Editing a nanobody against a DUF3791 protein

The target was a DUF3791 domain-containing protein from Prevotellaceae, possibly one domain of it.

Target sequence: MEKRHLEKLIRLPLDELKLAFAASCVEGIARKTGKHYSEVYERMSKVGAIENYILKNYDTLHTESNEYVLEDVEEYIQNRERSATC

Starting nanobody, numbered sequentially rather than by an antibody scheme: DVQLQASGGGSVQAGGSLRLSCVASQNNFSKMRLGWYRQVPGSQRERVALIKGGRVSLAGSVEGRFTISRDNAKNSIYLQMNNLKPEDSAVYYCRALYLELYWGQGTQVTVSS

Here is the predicted structure of the unmutated complex.
């Protein structure tokens, strides 16, 4: 009885899983680029990468390898930044 | 808006070959990260192949059997599928990433044993 209840409680809510995944993307880009976490977060926020790409496409992204996810997310960021250049 | 038109699906015996095509309508075709995903009912879409510029990335399950290529003059990508297996049966979607992510309509591939 208690074991089955605990097994249900061990599963994280989907929203927490999505946010943890988004946080892992920020951390991964920071490690890859040598930049501070807060600088990477600000860069991604300027182009909406978290809500408009990472969270929106969670279902296809979260099952991919870390390497492919970071490349895909970085491509999104770069395209948006290039589009915004004066 | 980007429109993606996928074609070339069909039925084939195991060991056979098919070639999928996807035509994109957008002027920035050469700058796009393009590719193919596939989906069986009850599962998430899974990546099959991506191409950007000259760089290609293939899923491990299709490496050595599938080839992705691009023709910028025709705004098209192709997926050559050789040595097809029943587990390759799925709806195949082409996908384009530039400023936004775009999906084409699916094309059914069915591989019978």
């Amino acid at each position: 009885m208690e074991k089955r209840h605990l097994e249900k409680l061990i599963r994280l809510p989907l929203d927490e899983l999505k946010l943890a995944f988004a946080a892992s993307c920020v951390e991964g880009i920071a490690r890859k680029t040598g930049k501070h976490y807060s600088e990477v977060y600000e860069r991604m926020s300027k182009v909406g990468a978290i809500e408009n790409y990472i969270l929106k496409n969670y279902d296809t992204l979260h099952t991919e390898s870390n390497e492919y996810v970071l490349e895909d997310v970085e491509e999104y960021i770069q395209n948006r930044e290039r589009s915004a250049t004066c | 808006d980007v429109q993606l038109q996928a074609s070339g699906g069909g039925s084939v015996q195991a060991g056979g070959s098919l070639r999928l095509s996807c035509v994109a309508s957008q002027n920035n075709f050469s700058k796009m990260r393009l590719g193919w995903y596939r989906q069986v009912p009850g599962s998430q879409r899974e990546r099959v192949a991506l191409i950007k510029g000259g760089r290609v990335s293939l899923a491990g399950s299709v490496e050595g059997r599938f080839t992705i290529s691009r023709d910028n003059a025709k705004n098209s990508i192709y997926l050559q599928m050789n040595n097809l297996k029943p587990e390759d049966s799925a709806v195949y979607y082409c996908r384009a990433l530039y400023l936004e992510l775009y999906w084409g309509q699916g094309t059914q591939v069915t591989v019978s044993s």

Every structure and every statement about binding here came from prediction, and nothing was measured.

The first step put isoleucine in place of the nanobody's Leu58 and phenylalanine in place of Leu99. Leu58, in CDR2, had no regular contact with the target. Leu99, in CDR3, lay against the target's Asn79, Arg80 and Ser83, and its backbone formed a hydrogen bond to Arg80. The variant ranked worse and could not be placed reliably on the target. A rigid ring may have fitted poorly where leucine had been, and the starting design remained the template.

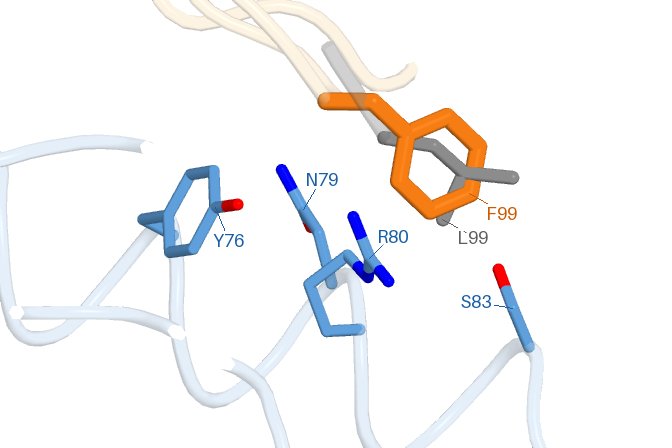
Phenylalanine (orange) in place of Leu99 (gray), with the target's Tyr76, Asn79, Arg80 and Ser83 in blue. Each close-up shows one of several predicted models, with close polar atoms joined by dashes; only those that persist from model to model count as bonds in the text.

Step two put lysine in place of Arg33 and tyrosine in place of Leu58. Arg33, in CDR1, formed a salt bridge with the target's Asp72 and rested against Glu75, while Leu58 had no partner. Predicted affinity rose, and this variant became the template. Lys33 kept the salt bridge but lost the Glu75 contact, Tyr58 made no lasting contact, and framework Gln44 left the target's Asp59. The slimmer lysine evidently sufficed to pair with the acid, but the contacts did not explain the gain.

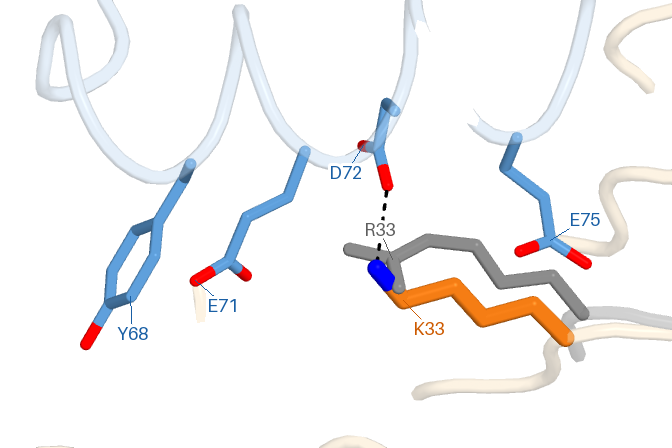
Lysine in place of Arg33, with the target's Tyr68, Glu71, Asp72 and Glu75.

Step three introduced alanine in place of Leu97 and glutamine in place of Glu100, both in CDR3. In the template, Leu97 nestled against the target's Tyr53, Asp72 and Glu75, and Glu100 formed salt bridges with its Lys56 and Arg80. The result was a large predicted loss, with no dependable binding position. Alanine probably left a gap beside the tyrosine ring, though any effect of removing the charge could not be separated from this.

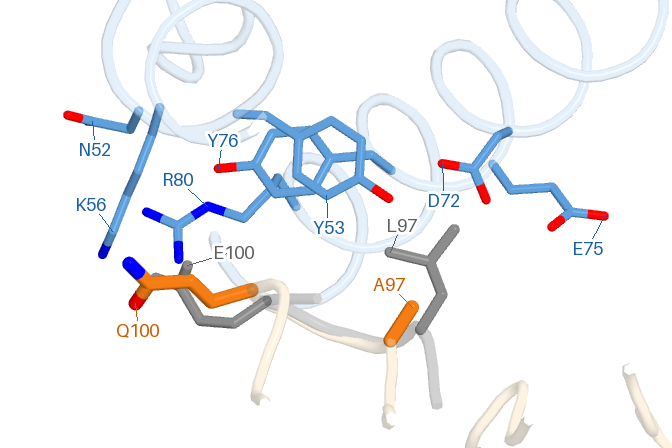
Alanine in place of Leu97 and glutamine in place of Glu100, with the target's Tyr53, Lys56, Asp72, Glu75 and Arg80.

Step four tried isoleucine in place of Leu97, the neighbor of the target's Tyr53, and arginine in place of Leu99, the neighbor of its Arg80. The design ranked far lower, and its placement was uncertain. Isoleucine is as large as leucine but branches closer to the backbone, so it may have filled the site differently. The new arginine could also have been repelled by Arg80.

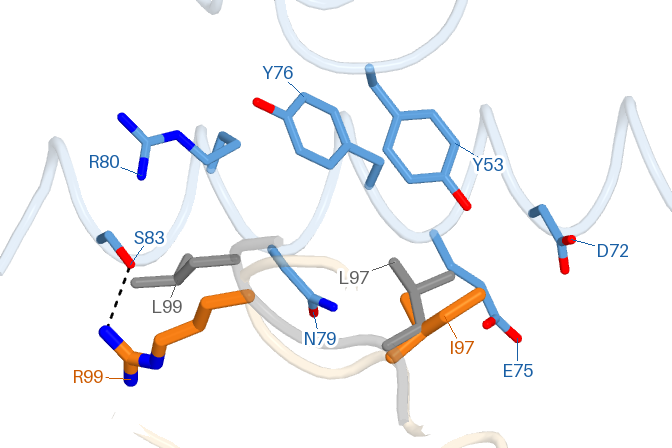
Isoleucine in place of Leu97 and arginine in place of Leu99, with the target's Tyr53, Glu75, Asn79 and Arg80.

In step five, aspartate went in place of Asn28 in CDR1 and lysine in place of Arg55 in CDR2. Arg55 had paired with the target's Glu71 in the starting design, but in the template neither residue held a consistent contact. The ranking was essentially unchanged, and the template stayed. Neither new side chain engaged the target, which probably explained the tolerance.

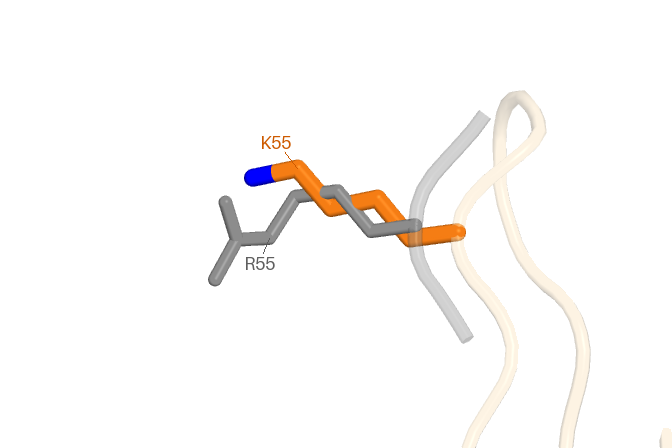
Lysine in place of Arg55, with no target residue near enough to be drawn.

Step six placed valine at Leu97 and tryptophan at Leu99, changing the side chains that met the target's Tyr53, Asp72 and Glu75 and its Asn79, Arg80 and Ser83, respectively. By the model, this variant was much less likely to bind, and no trustworthy complex emerged. Both replacements were hydrophobic, but one was shorter and the other far bulkier, suggesting that shape mattered as well as oiliness.

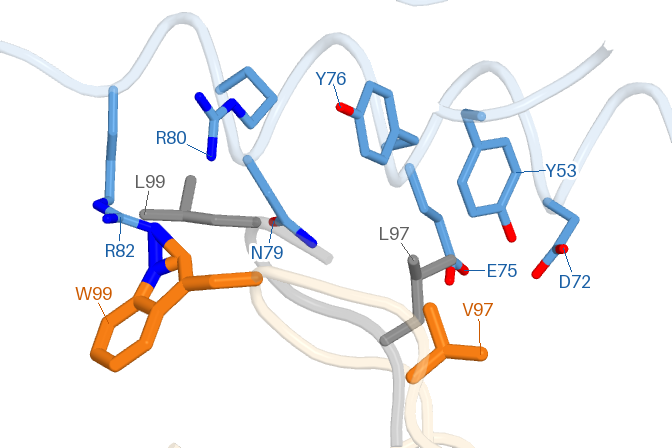
Valine in place of Leu97 and tryptophan in place of Leu99, with the target's Tyr53, Glu75, Asn79 and Arg80.

Step seven combined valine in place of Leu97 with alanine in place of Leu101. Both CDR3 leucines touched the target's Tyr53, with Leu97 also reaching Asp72 and Glu75, and Leu101 reaching Asn57. The variant ranked worse. Val97 retained only Tyr53, Ala101 merely grazed its two partners, and the nanobody's Arg95 lost its salt bridge to Asp72. New contacts joined the nanobody's Lys33, Tyr37 and Leu50 to the target's Glu75, Thr60 and Tyr68, respectively, but apparently could not make up for the looser CDR3 fit.

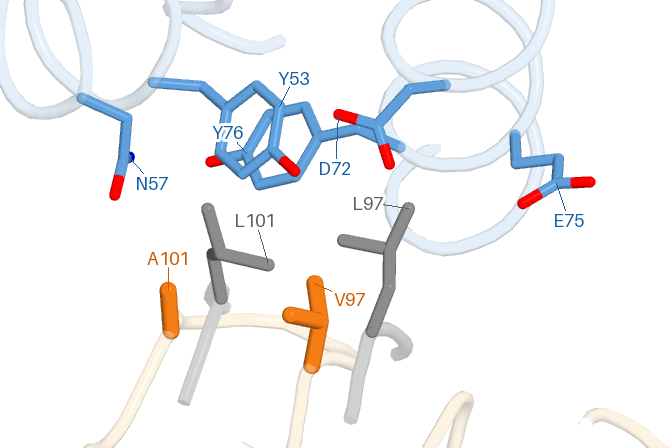
Valine in place of Leu97 and alanine in place of Leu101, with the target's Tyr53, Asn57, Asp72 and Glu75.

Step eight put proline in place of Lys31, a CDR1 residue that only brushed the target's Glu75, and phenylalanine in place of Leu99, beside the target's Asn79 and Arg80. Predicted affinity fell sharply, and the nanobody had no convincing position. Phe99 had now accompanied two losses with different companion edits, which cast suspicion on the ring, although proline might also have distorted CDR1.

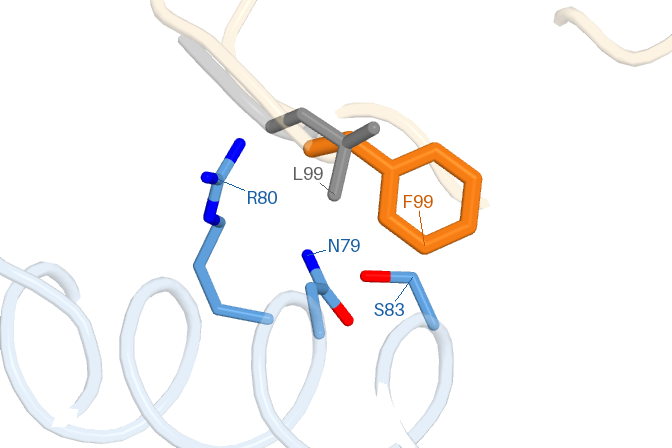
Phenylalanine in place of Leu99, with the target's Asn79, Arg80 and Ser83.

For step nine, methionine went in place of Arg95 and histidine in place of Leu101. Arg95, at the base of CDR3, formed a salt bridge with the target's Asp72, and Leu101 leaned on its Tyr53 and Asn57. The design ranked far worse and could not be positioned with confidence. Methionine has a long chain but no charge to offer an aspartate, and histidine brought a polar ring to a site that had held leucine. Either could have been responsible.

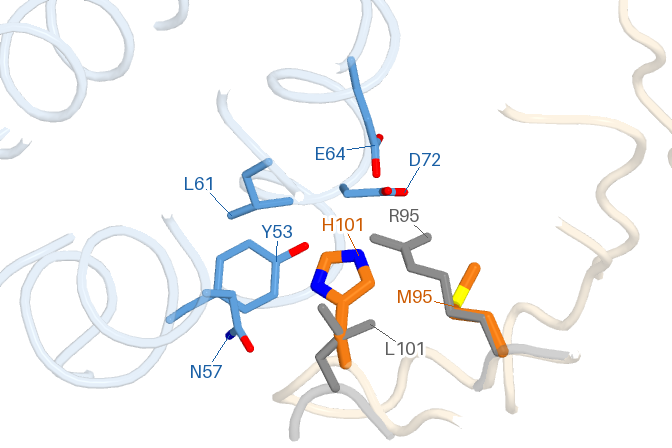
Methionine in place of Arg95 and histidine in place of Leu101, laid onto the template's pose, with the target's Tyr53, Asn57, Glu64 and Asp72.

Step ten changed both leucines beside the target's Tyr53, with glutamine in place of Leu97 and phenylalanine in place of Leu101. A large predicted loss followed, and the arrangement of the complex was doubtful. Glutamine's amide is costly to bury without hydrogen-bond partners, and phenylalanine may have been too broad for the space by the target's Asn57.

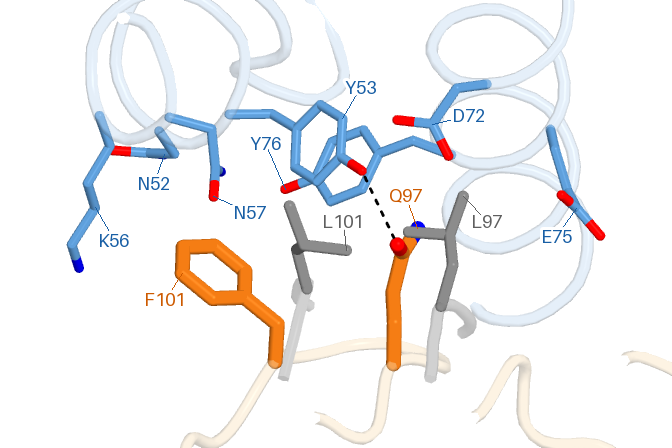
Glutamine in place of Leu97 and phenylalanine in place of Leu101, with the target's Tyr53, Asn57, Asp72 and Glu75.

Step eleven used arginine in place of Lys52 and methionine in place of Leu99. Lys52, in CDR2, lay along the target's Glu75 and formed a salt bridge with it, close to the like-charged Arg82. Leu99 touched the target's Asn79, Arg80 and Ser83. The variant ranked far lower, with no reliable pose. Both edits were chemically conservative, but arginine's broader head might have come too near Arg82, and flexible methionine lacks leucine's compact branch.

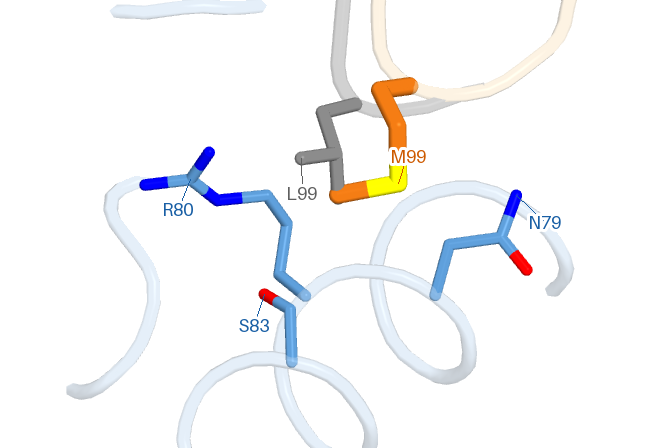
Methionine in place of Leu99, with the target's Asn79, Arg80 and Ser83.

Step twelve set glutamine in place of Arg95, a partner of the target's Asp72, and tyrosine in place of Leu101, next to its Tyr53 and Asn57. The model judged binding far less likely and found no secure placement. As in step nine, a neutral residue at 95 came with a ring at 101, so the lost salt bridge and possible crowding remained equally plausible causes.

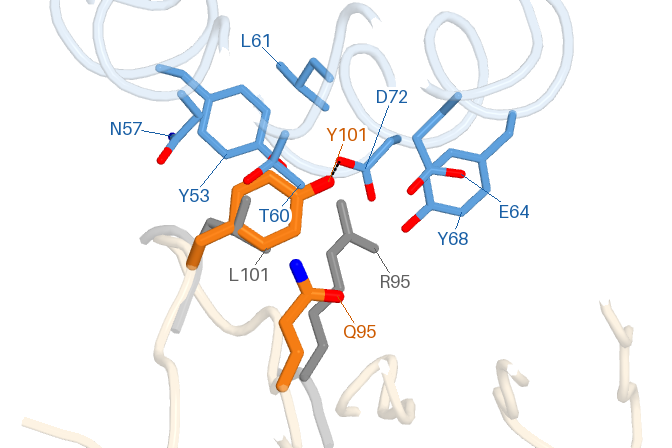
Glutamine in place of Arg95 and tyrosine in place of Leu101, with the target's Tyr53, Asn57, Glu64 and Asp72.

Step thirteen brought tryptophan in place of Leu97, by the target's Tyr53 and Glu75, and threonine in place of Leu99, by its Asn79 and Arg80. Predicted affinity dropped steeply, leaving no credible complex. This reversed the size changes of step six, and together the two suggested that these sites favored something near leucine's dimensions.

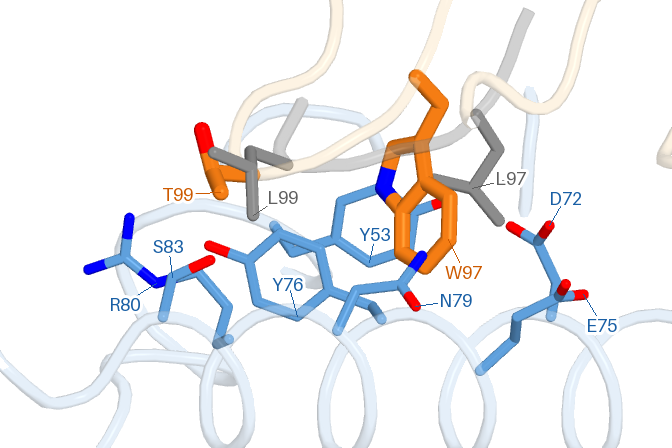
Tryptophan in place of Leu97 and threonine in place of Leu99, with the target's Tyr53, Glu75, Asn79 and Arg80.

In step fourteen, histidine went in place of Lys52, which paired with the target's Glu75, and glutamate in place of Leu99, which lay against its Arg80. The design ranked far worse, and its binding position was unresolved. Histidine, shorter and mostly neutral, probably could not keep the salt bridge. Glutamate might in principle have paired with Arg80, but nothing indicated that this could substitute for leucine's nonpolar contact.

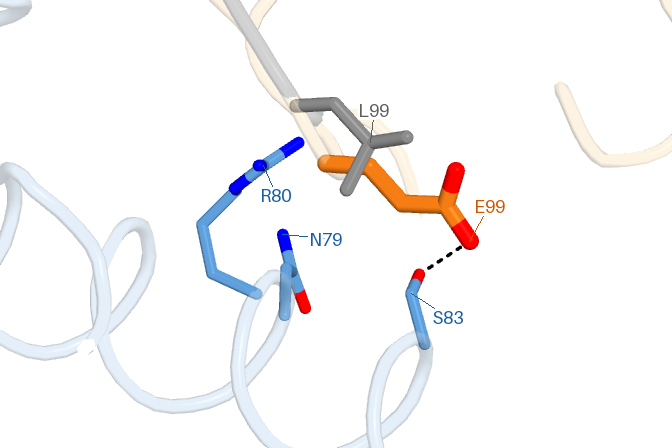
Glutamate in place of Leu99, with the target's Asn79, Arg80 and Ser83.

Step fifteen paired arginine in place of Leu99, beside the target's Arg80, with isoleucine in place of Leu101, beside its Tyr53 and Asn57. The outcome was a heavy predicted loss without a dependable pose. Arginine at 99 was the likelier cause, since it also appeared in step four, so this said little about isoleucine at 101.

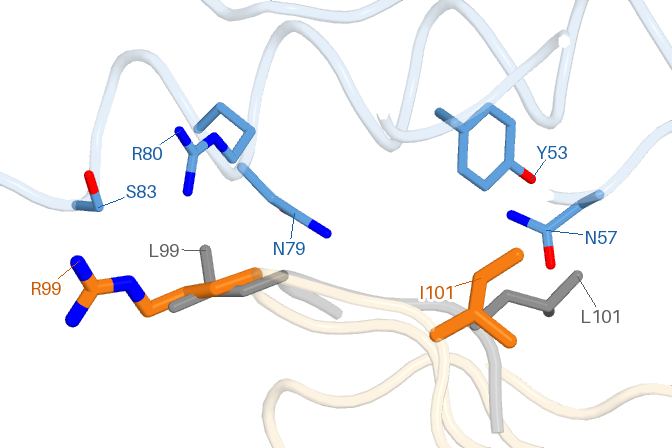
Arginine in place of Leu99 and isoleucine in place of Leu101, with the target's Tyr53, Asn57, Asn79 and Arg80.

Step sixteen put glutamate in place of Ser30 in CDR1 and proline in place of Val56 in CDR2, neither of which had a regular target partner. The variant ranked about level with the template, which was retained. The new residues also stayed clear of the target, and the loops seemed to accommodate both an added charge and a stiffer backbone at these positions.

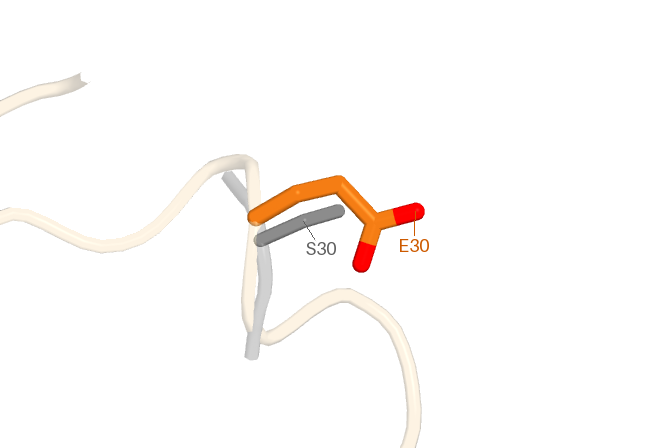
Glutamate in place of Ser30, with no target residue near enough to be drawn.

Step seventeen made two CDR2 edits, aspartate in place of Gly53 and threonine in place of Ser57. Ser57 had hydrogen-bonded to the target's Tyr68 in the starting design, but neither residue kept a consistent contact in the template. The variant ranked higher and became the new template. Asp53 did not engage the target, and Thr57 only skimmed Tyr68. So light a contact hardly explained the predicted gain, though replacing a glycine may have steadied the loop.

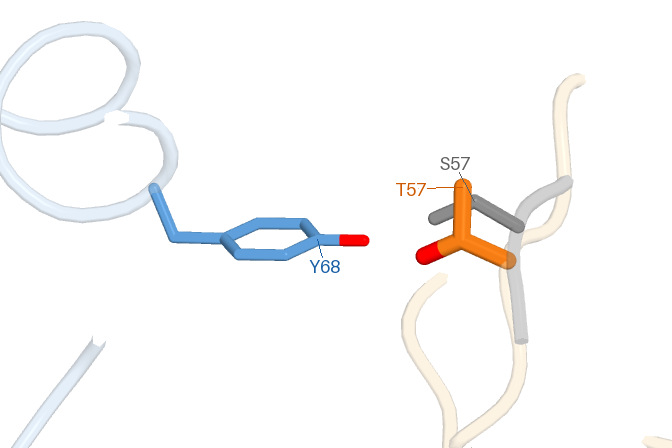
Threonine in place of Ser57, with the target's Tyr68.

Step eighteen placed threonine at Gly54, a CDR2 position with no target partner, and glycine at Glu100, which formed salt bridges with the target's Lys56 and Arg80. Predicted affinity rose, and both edits were carried forward. Thr54 made no lasting contact, while Gly100 lost both bridges and lightly touched the target's Tyr76. Those bridges were therefore dispensable here, pointing toward Ala97 as the likelier problem in step three. Glycine may have let CDR3 turn more comfortably, but neither edit was tested alone.

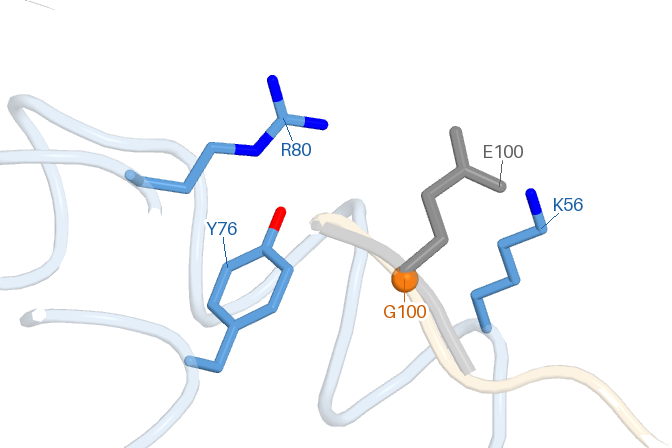
Glycine in place of Glu100, with the target's Lys56, Tyr76 and Arg80.

Step nineteen tried serine in place of Lys33 and valine in place of Leu97. Both original residues met the target's Asp72, the lysine through a salt bridge, and the leucine also touched Tyr53 and Glu75. The variant ranked far lower and had no convincing placement. Valine had been compatible with a defined pose in step seven, so losing the lysine's charge and reach may have compounded a weakened fit.

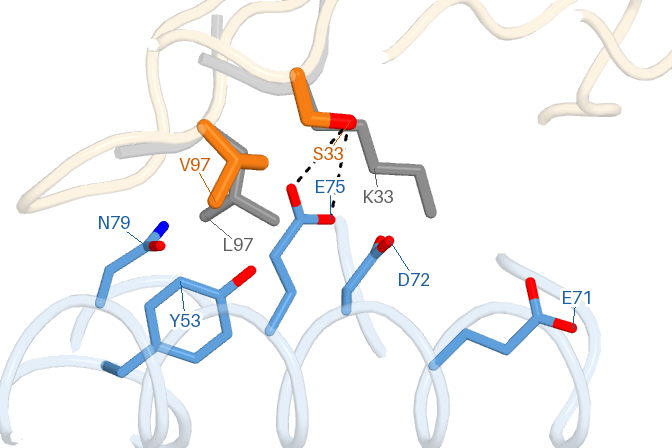
Serine in place of Lys33 and valine in place of Leu97, with the target's Tyr53, Glu71, Asp72 and Glu75.

The best design was thus the template from step eighteen, carrying Lys33, Asp53, Thr54, Thr57, Tyr58 and Gly100. It ranked far above the starting nanobody, and its interface was predicted with confidence.

Final sequence: DVQLQASGGGSVQAGGSLRLSCVASQNNFSKMKLGWYRQVPGSQRERVALIKDTRVTYAGSVEGRFTISRDNAKNSIYLQMNNLKPEDSAVYYCRALYLGLYWGQGTQVTVSS

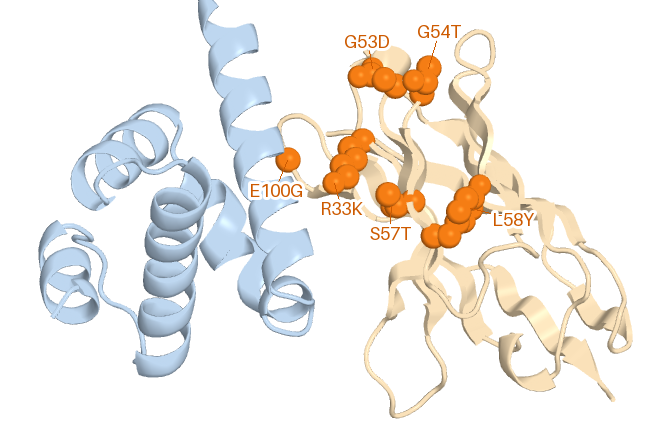
The final complex, with the target in pale blue, the nanobody in pale orange and the side chains that differ from the start as orange spheres.

The predictions favored three CDR3 leucines against the target's helices: Leu97 at Tyr53, Asp72 and Glu75, Leu99 at Asn79, Arg80 and Ser83, and Leu101 at Asn57. The nanobody's Tyr98 also lay against Asn79, and the backbones of Tyr98 and Leu99 hydrogen-bonded to Asn79 and Arg80. Every variant that replaced one of these leucines ranked lower, although edits always came in pairs.

The predictions also favored long, positive side chains facing the target's acids, with Lys33 at Asp72, Lys52 at Glu75, and Arg95 at both Glu64 and Asp72. Further contacts joined the nanobody's Arg47 and Leu50 to Tyr68, Tyr37 to Glu64, Gln44 to Thr63 and Trp103 to Thr60, but these positions were never varied.

The predicted gains came with a swap that kept the charge at 33, glycine at 100, and CDR2 edits making little or no contact. On this evidence, a binder for this target should keep the leucines and the three positive charges, and avoid rings, charges, polar groups or shorter side chains at 97, 99 and 101.